Researcher: What makes this site hard to bind, chemically?

Modeller: It mixes two demands. Acidic side chains dot the surface, and buried charge is costly unless it is paired. Between them lie greasy and aromatic patches that need close-fitting, water-shy partners. Exposed backbone also offers hydrogen bonds. The target is a DUF2442 domain-containing protein from an unclassified Spirochaetota, and the binder is a nanobody, which reaches it with three loops: CDR1, CDR2 and CDR3.

Researcher: Here are the two chains, each numbered straight along its sequence rather than by an antibody scheme.

Target: MLKIKDIKWVNGYKIKVLFDGNNEKICDLSDFLEKGDFVELKDISLFKQFRNTGLSIEWPNELDLSSDTLFYIGN

Starting nanobody: EVQLVESGGGLVQAGDSLRLSCTASGRSIYSSPVAWFRQAPGKEREFVSVIRDVLGLTDYADSVRGRFSISADSAKNTVYLQMNSLKPEDTAVYYCAVDTRIRITGVDLPEYYKHWGQGTQVTVSS

This is the structural model for those sequences.
């Protein structure tokens, strides 16, 4: 699984993810927030409280996305 | 509390079709990998199919590819397994399972699934 060097908030529900090997992707997480378990992250202040675990992004409400998911959805 | 209830199993003849359902509560089937596994008597559980609805991704074990189709209805929080051209080798207890994390890899490994249904029996006679 790819290591994540850094995650930065961009705007809205977009994050910029720097992967190992100097690969950088913009991930739009809007589809995850339309319904299901991630809906509470529509609160932008909660959305911005993510942390980088090294192999995932994690929020205080215990939701996370793996690095390979971020790589898949990123542009 | 996450609960999964399978239904739709039964006794059918070779060549028949059957549709299994897995209805979840306490967890959205949109936001989580939902998989079907099966276990025949005396064998280990084996992967059948998985859906990650939020990503638009599905996958299948080679033994069922082309015959089985997995789908989701997020409004009913239900995942379906359409099983066509059934063979006696498909006889097993079928389990649905849900993972707590979205991932691309490892979705065919039963140890990554925290929540399981009780199973539904499928028996295919010659």

Modeller: Every structure and outcome here is computed, not measured, and may be wrong. In the starting model, the binder's Arg27 and Arg101 form salt bridges with the target's Asp37 and Asp64. Binder Val54, Leu55 and Ile102 cover greasy surface around target Phe32, Phe38, Leu65 and Tyr72.

Researcher: The first candidate is L57I, in CDR2. Does it leave the binder's affinity intact?

Modeller: Yes, predicted affinity is about the same, so the working design stays as it is. Leu57 packs against the target's Tyr72, and Ile57 does too. The two side chains are similar in size and equally greasy, which probably explains the tie.

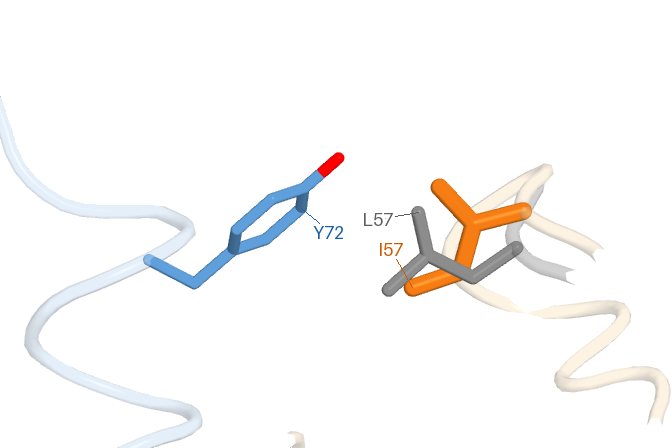
L57I in close-up, with the old side chain gray, the new one orange and the target's Tyr72 blue. In every panel, a dashed line is a polar contact in that particular model; the description keeps to bonds found in a majority of the models.

Researcher: Next is R27K/L55W/I104V, one change in each loop. True or false: it changes binding very little?

Modeller: False; binding is predicted to deteriorate, and the working design is kept. Arg27 pairs with target Asp37, Leu55 packs on Thr69 and Tyr72, and Ile104 packs on Asp68 and Tyr72 while its backbone bonds to Asp68. The model can't place the variant reliably, so its new contacts are unknown. Trp is much bulkier than Leu and may not fit at 55, but the three changes can't be separated.

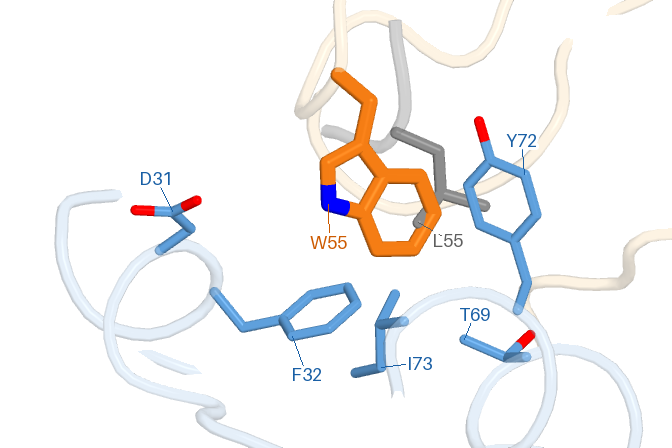
L55W in close-up, with target residues Asp31, Phe32, Thr69, Tyr72 and Ile73.

Researcher: R27N/R103N/I104N puts Asn at three positions, one in CDR1 and two in CDR3. Does it compromise recognition?

Modeller: Yes, recognition is predicted to suffer, and the candidate is dropped. Arg27 loses the charge that pairs with target Asp37. Arg103 has only glancing contact with Ser66, Asp68 and Thr69, so less is at stake there. Ile104 packs on Asp68 and Tyr72, and a polar Asn is likely a poor substitute against that aromatic ring. No trustworthy pose shows what replaces these contacts, or which change matters most.

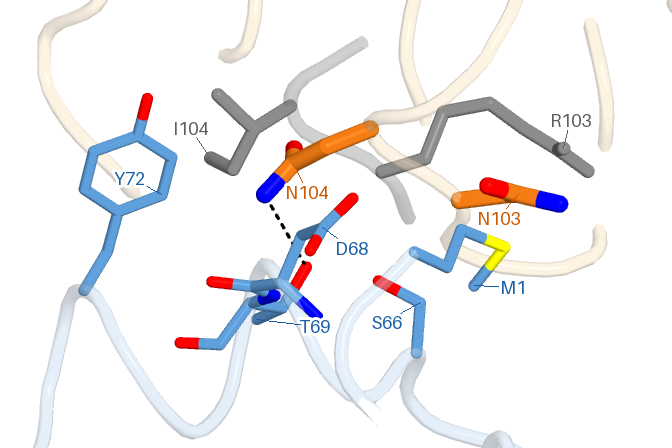
R103N and I104N in close-up, with target residues Met1, Ser66, Asp68, Thr69 and Tyr72.

Researcher: Compare R27I/Y30R/L55I/R101S with the working design. Which binds more tightly?

Modeller: The working design, by prediction, so it carries on. The candidate gives up both starting salt bridges, Arg27 with target Asp37 and Arg101 with Asp64. It also replaces Tyr30, which packs on target Lys35 and hydrogen-bonds to the backbone of Asp31, and alters Leu55's packing on Thr69 and Tyr72. Arg30 would bring positive charge near Lys35, a plausible source of repulsion. The variant's own contacts are too uncertain to read, and the blame can't be divided.

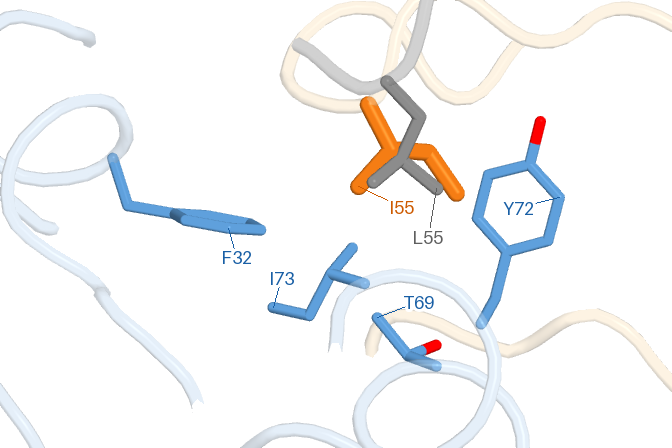
L55I in close-up, with target residues Phe32, Thr69, Tyr72 and Ile73.

Researcher: V54S is a single change in CDR2. Does it strengthen the binder's hold?

Modeller: No, binding is predicted to get weaker, and Val54 stays. Val54 packs on the target's Phe32. Ser is smaller and polar, so it probably makes a poorer partner for that aromatic ring. The variant has no dependable pose, but with only one change the loss belongs to this position.

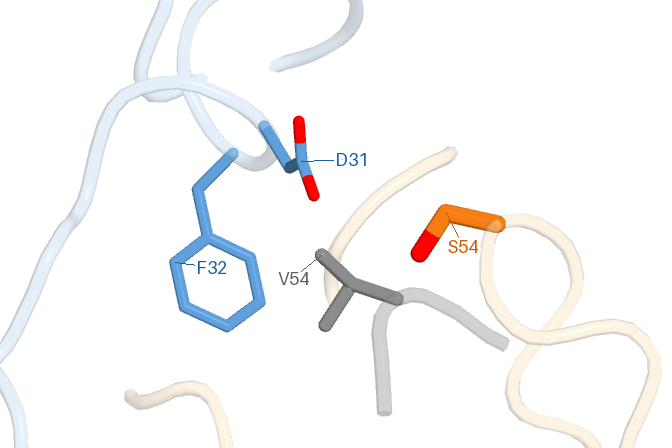
V54S in close-up, with target residues Asp31 and Phe32.

Researcher: Y30F, in CDR1, removes only a hydroxyl group. Does affinity stay intact?

Modeller: No, predicted affinity drops, so Tyr30 remains. Its side chain hydrogen-bonds to the backbone of target Asp31 and packs on Lys35. Phe keeps the ring but can't make that hydrogen bond, which is the likely cost. The model gives no firm picture of Phe30 in place.

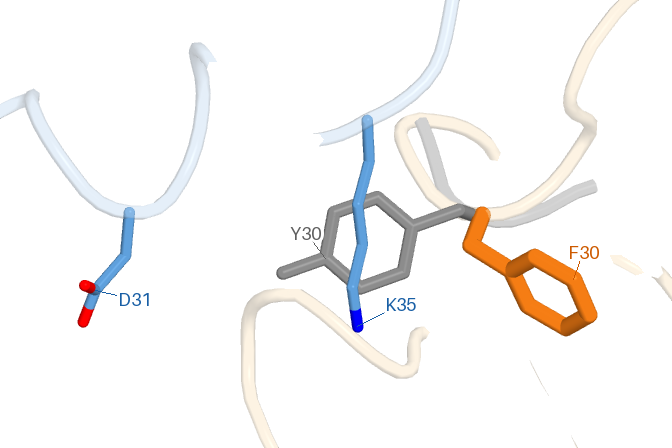
Y30F in close-up, with target residues Asp31 and Lys35.

Researcher: R27G/S28K/R101Y changes two CDR1 positions and one in CDR3. True or false: binding hardly changes?

Modeller: False; it is predicted to deteriorate, and the working design stands. Arg27 and Arg101 hold the salt bridges to target Asp37 and Asp64, while Ser28 packs on Gly36 and its backbone bonds to Asp37. Losing both paired charges at once may be the problem. Still, the changes come together, and the variant's contacts can't be read with confidence.

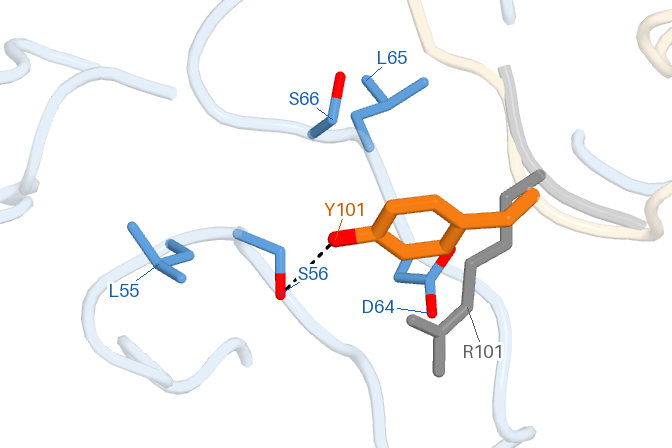
R101Y in close-up, with target residues Leu55, Ser56, Asp64, Leu65 and Ser66.

Researcher: Does L55T, alone in CDR2, compromise recognition?

Modeller: Yes, recognition is predicted to be compromised, so Leu55 stays. Leu55 packs on the target's Thr69 and Tyr72. Thr is shorter and more polar, so it likely covers that surface less well. Its placement is unclear in the model, but the loss can be pinned on this one change.

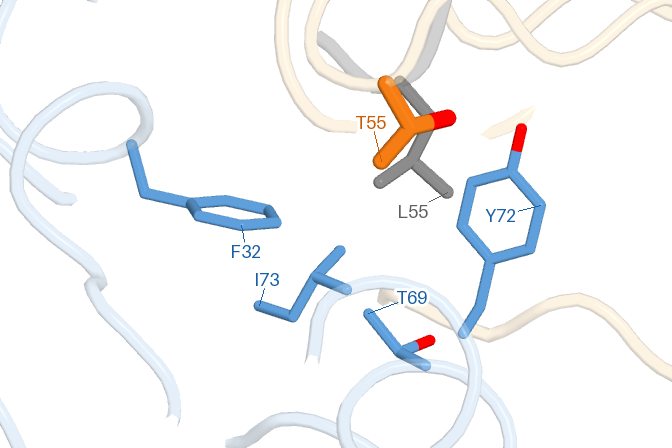
L55T in close-up, with target residues Phe32, Thr69, Tyr72 and Ile73.

Researcher: S28Y/Y30R/L55Q/R101Y touches all three loops. Which binds more tightly, this candidate or the working design?

Modeller: The working design, again by prediction, and it is retained. At stake are Ser28's contacts with target Gly36 and Asp37, Tyr30's with Asp31 and Lys35, Leu55's packing on Thr69 and Tyr72, and Arg101's salt bridge with Asp64. Gln55 puts a polar group where a greasy one sits, which probably hurts. The other changes may hurt as well, and no reliable pose sorts them out.

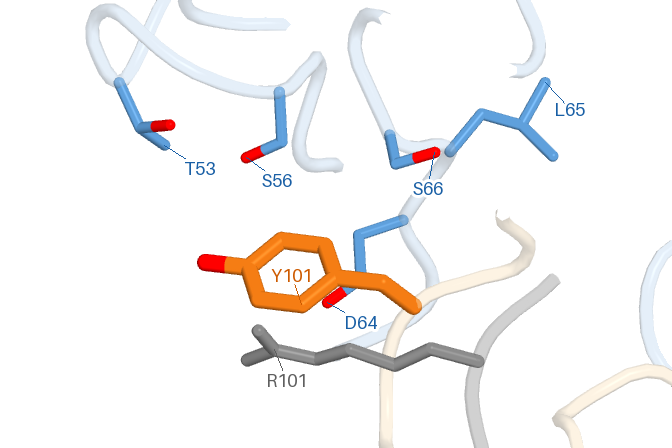
R101Y in close-up, with target residues Thr53, Ser56, Asp64, Leu65 and Ser66.

Researcher: Now I29V/L57K/T100R/T105I, one change each in CDR1 and CDR2 and two in CDR3. Does it strengthen the binder's hold?

Modeller: Yes, by a large margin in the predictions, and all four changes enter the working design. Thr100 has no steady contact, whereas Arg100 forms salt bridges with target Glu58 and Asp64. Ile105 keeps the backbone bond to Asp68 and swaps Thr's side-chain hydrogen bond for packing there. Lys57 only grazes Tyr72, and position 29 touches nothing steadily before or after. Elsewhere, Arg101 gains a hydrogen bond to Ser56, Ile102 gains a backbone pairing with Asp64, and Arg27 lets go of Asp37. Arg100's charge suits its two acidic neighbors, a likely contributor, though the gain belongs to the set.

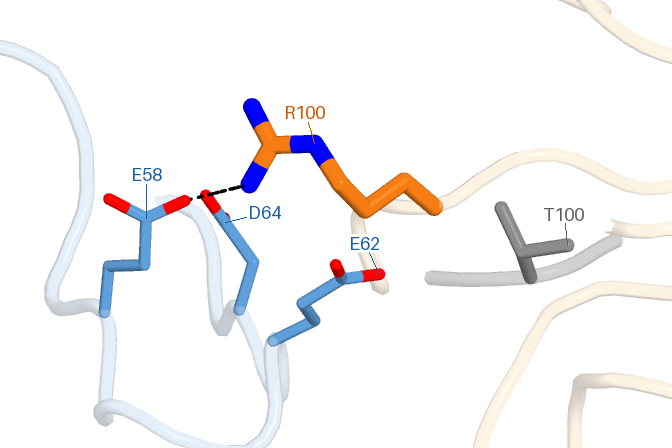
T100R in close-up, with target residues Glu58, Glu62 and Asp64.

Researcher: From there, R27Y/K57A/I102T changes one residue in each loop. Is affinity left intact?

Modeller: No, predicted affinity drops sharply, and the candidate is set aside. In the working design Arg27 now pairs with target Glu62, and Lys57 barely meets Tyr72. Ile102 does far more: it packs on Phe38 and Leu65, and its backbone bonds to Asp64, Ser66 and Thr69. Thr102 is more polar and likely suits that greasy pair less well. The new contacts are unresolved, so the share of each change is unknown.

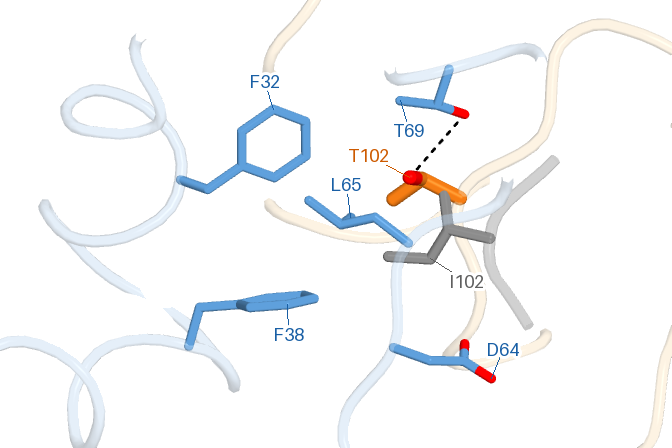
I102T in close-up, with target residues Phe32, Phe38, Asp64, Leu65 and Thr69.

Researcher: R100T/I102L/I104P falls entirely in CDR3. True or false: it makes little difference?

Modeller: False; binding is predicted to deteriorate badly, and the working design is unchanged. Thr100 can't replace Arg100's salt bridges with target Glu58 and Asp64, a probable part of the loss. Ile102's packing on Phe38 and Leu65 is also disturbed, as is Ile104's on Asp68 and Tyr72, along with the backbone bonds at both positions. The variant can't be placed well enough to rank these effects.

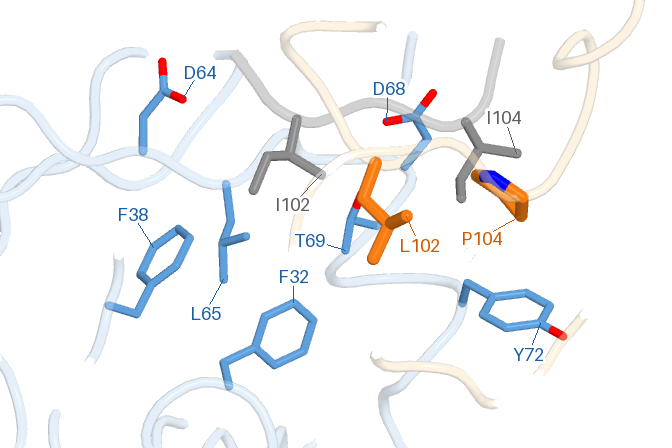
I102L and I104P in close-up, with target residues Phe32, Phe38, Asp64, Leu65, Asp68, Thr69 and Tyr72.

Researcher: Does R101V, by itself in CDR3, compromise recognition?

Modeller: No, recognition is predicted to be about the same, so the working design keeps Arg101 for now. Arg101 has a salt bridge with target Asp64 and a hydrogen bond to Ser56. Val101 loses both but still packs on Asp64 and Ser66, and Ser31 gains a hydrogen bond to Asp37. Arg100 already pairs with Asp64, which may be why a second positive charge there is dispensable.

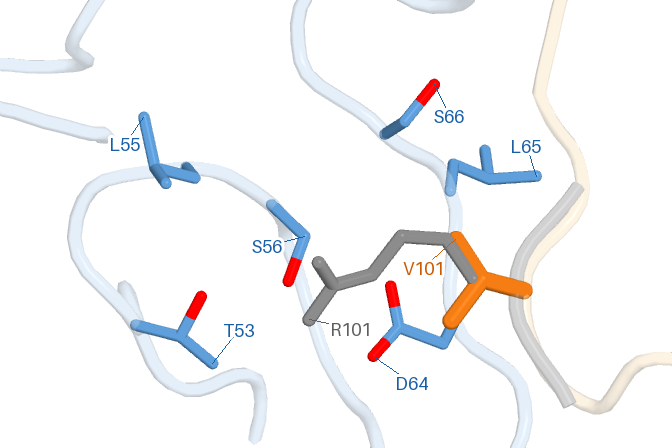
R101V in close-up, with target residues Thr53, Leu55, Ser56, Asp64, Leu65 and Ser66.

Researcher: R101Y/R103E/I105W is another CDR3 set. Which is the tighter binder, this or the working design?

Modeller: The working design, by a wide predicted margin, and it stays. Here the variant's pose is clear. Tyr101 scarcely meets target Asp64, and Trp105 packs on Met1 instead of Asp68, losing its backbone bond. Arg100 also loses Glu58, and Ile102 loses Phe38. There are gains: Tyr30 bonds to the backbone of Asp31, Lys57 bonds to Tyr72, and Leu55 trades Thr69 for Tyr72. They evidently don't compensate. Glu103 adds negative charge near Asp68, which may repel, but the set can't be split.

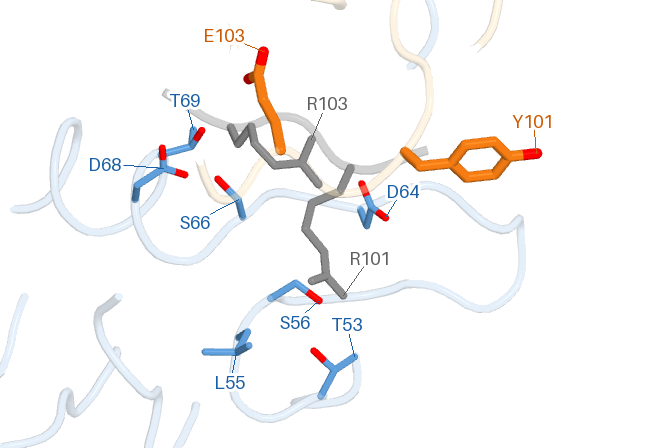
R101Y and R103E in close-up, with target residues Thr53, Leu55, Ser56, Asp64, Ser66, Asp68 and Thr69.

Researcher: S28Y/L55V/I105H spreads over all three loops. Does it strengthen binding?

Modeller: No, binding is predicted to be much weaker, and nothing is carried forward. Ser28 packs on target Gly36, Leu55 on Phe32 and Thr69, and Ile105 on Asp68, with a backbone bond there too. Tyr is far larger than Ser and may crowd the surface at 28. With three changes and no settled pose, that remains a guess.

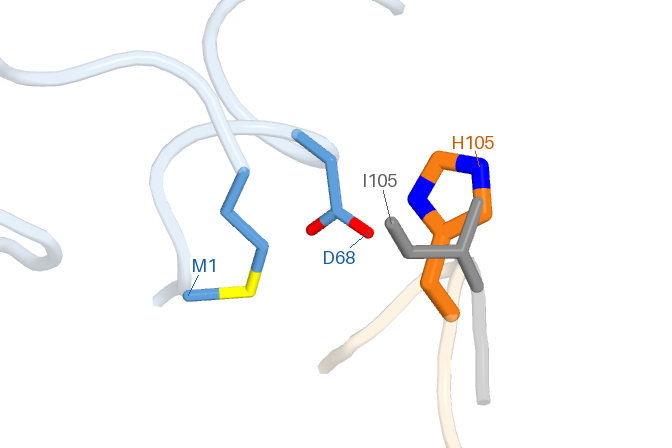
I105H in close-up, with target residues Met1 and Asp68.

Researcher: R101V returns with company in R101V/I104V/P110I, all in CDR3. Does affinity stay intact?

Modeller: No, predicted affinity actually increases, and all three changes join the working design. Val101 again trades Arg's polar contacts for packing on target Asp64 and Ser66. Val104 keeps the backbone bond to Asp68 and the packing on Asp68 and Tyr72, and adds Thr69. Position 110 has no steady contact either way. R101V alone is neutral, so the gain seems to need I104V, P110I or the combination. The contacts don't settle which.

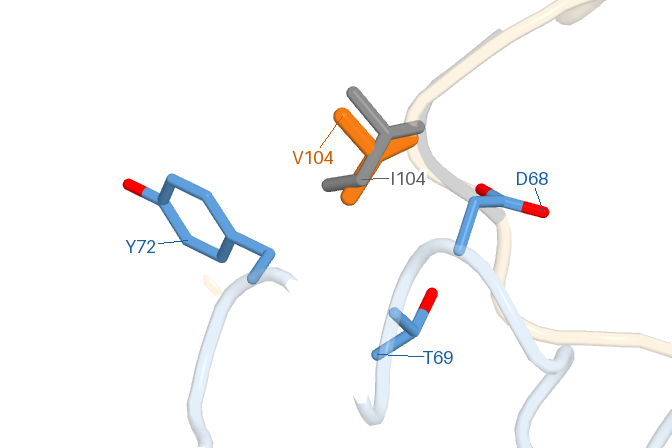
I104V in close-up, with target residues Asp68, Thr69 and Tyr72.

Researcher: S28D/Y30F/S31E/V101P changes three CDR1 residues and one in CDR3. True or false: binding barely moves?

Modeller: False; it is predicted to deteriorate greatly, and the working design is kept. Ser28 packs on target Gly36, Tyr30 on Lys35 and Gly36, and Val101 on Asp64 and Ser66. Ser31 packs on Asp37 and Phe38 and bonds to the backbone of Asp37. Asp28 and Glu31 bring negative charge close to Asp37, so repulsion is a reasonable suspicion. The variant's pose is too doubtful to test it.

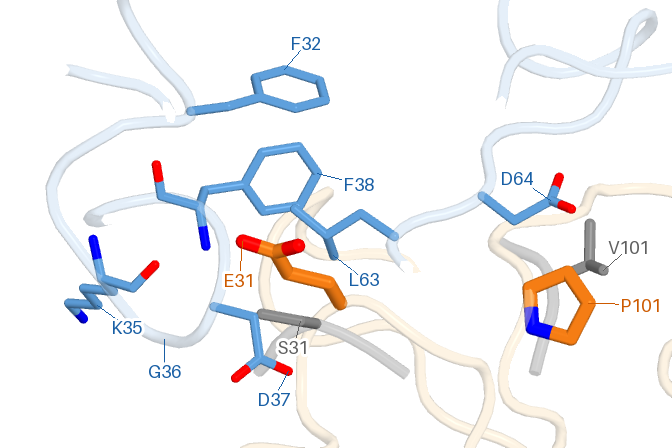
S31E and V101P laid onto the earlier design's pose, with target residues Phe32, Lys35, Gly36, Asp37, Phe38, Leu63 and Asp64.

Researcher: P33G is a lone CDR1 change. Does it compromise recognition?

Modeller: No, recognition is predicted to improve, and Gly33 is carried forward. Neither Pro33 nor Gly33 steadily touches the target. Elsewhere, Ser28's backbone gains a bond to Asp37, while Arg27 loses its salt bridge with Glu62. Gly is more flexible than Pro, so the loop may settle differently, but the contacts alone don't explain the gain.

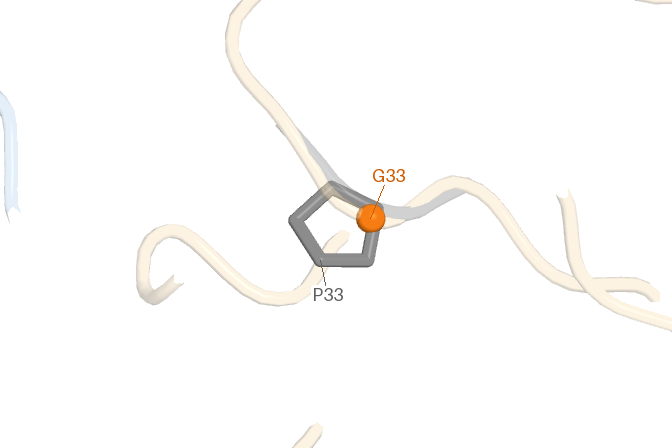
P33G in close-up, with no target residue near enough to be drawn.

Researcher: So which design ends up on top?

Modeller: This last one, predicted to bind far better than the starting nanobody, with a confidently modelled interface.

Final nanobody: EVQLVESGGGLVQAGDSLRLSCTASGRSVYSSGVAWFRQAPGKEREFVSVIRDVLGKTDYADSVRGRFSISADSAKNTVYLQMNSLKPEDTAVYYCAVDRVIRVIGVDLIEYYKHWGQGTQVTVSS

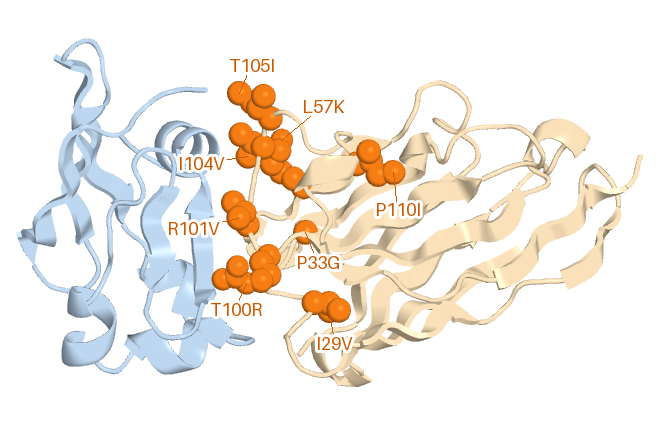
The whole final complex, with the target pale blue, the binder pale orange and the side chains that differ from the start as orange spheres.

Researcher: What does this target want from a binder?

Modeller: The predictions favor greasy side chains at the center. Val54 and Leu55 cover target Phe32, and a polar replacement at either one weakens predicted binding on its own. Ile, Val, Trp and Gln at 55 appear only in losing sets, so they are suspect rather than excluded. Ile102 sits on Phe38 and Leu65, and both Thr and Leu there also come in losing sets. Position 104 favors Val or Ile beside Tyr72, and 105 favors Ile on Asp68; the polar or bulky alternatives tried there all fall in losing groups.

Charge needs placing with care. Arg100 answers target Glu58 and Asp64: it arrives with a large predicted gain and leaves with a large loss, though never alone. With Arg100 present, position 101 accepts Val. Arg27 is less clear, since its salt bridge shifts and is then absent from the final model.

In CDR1, Tyr30 needs its hydroxyl as well as its ring. Small Ser28 and Ser31 sit well near Asp37, and it seems wise to avoid adding negative charge there. Position 57 is more forgiving: Ile matches Leu, and Lys is in the final design. Gly33 helps without touching the target, a reminder that the loop's own shape may matter too.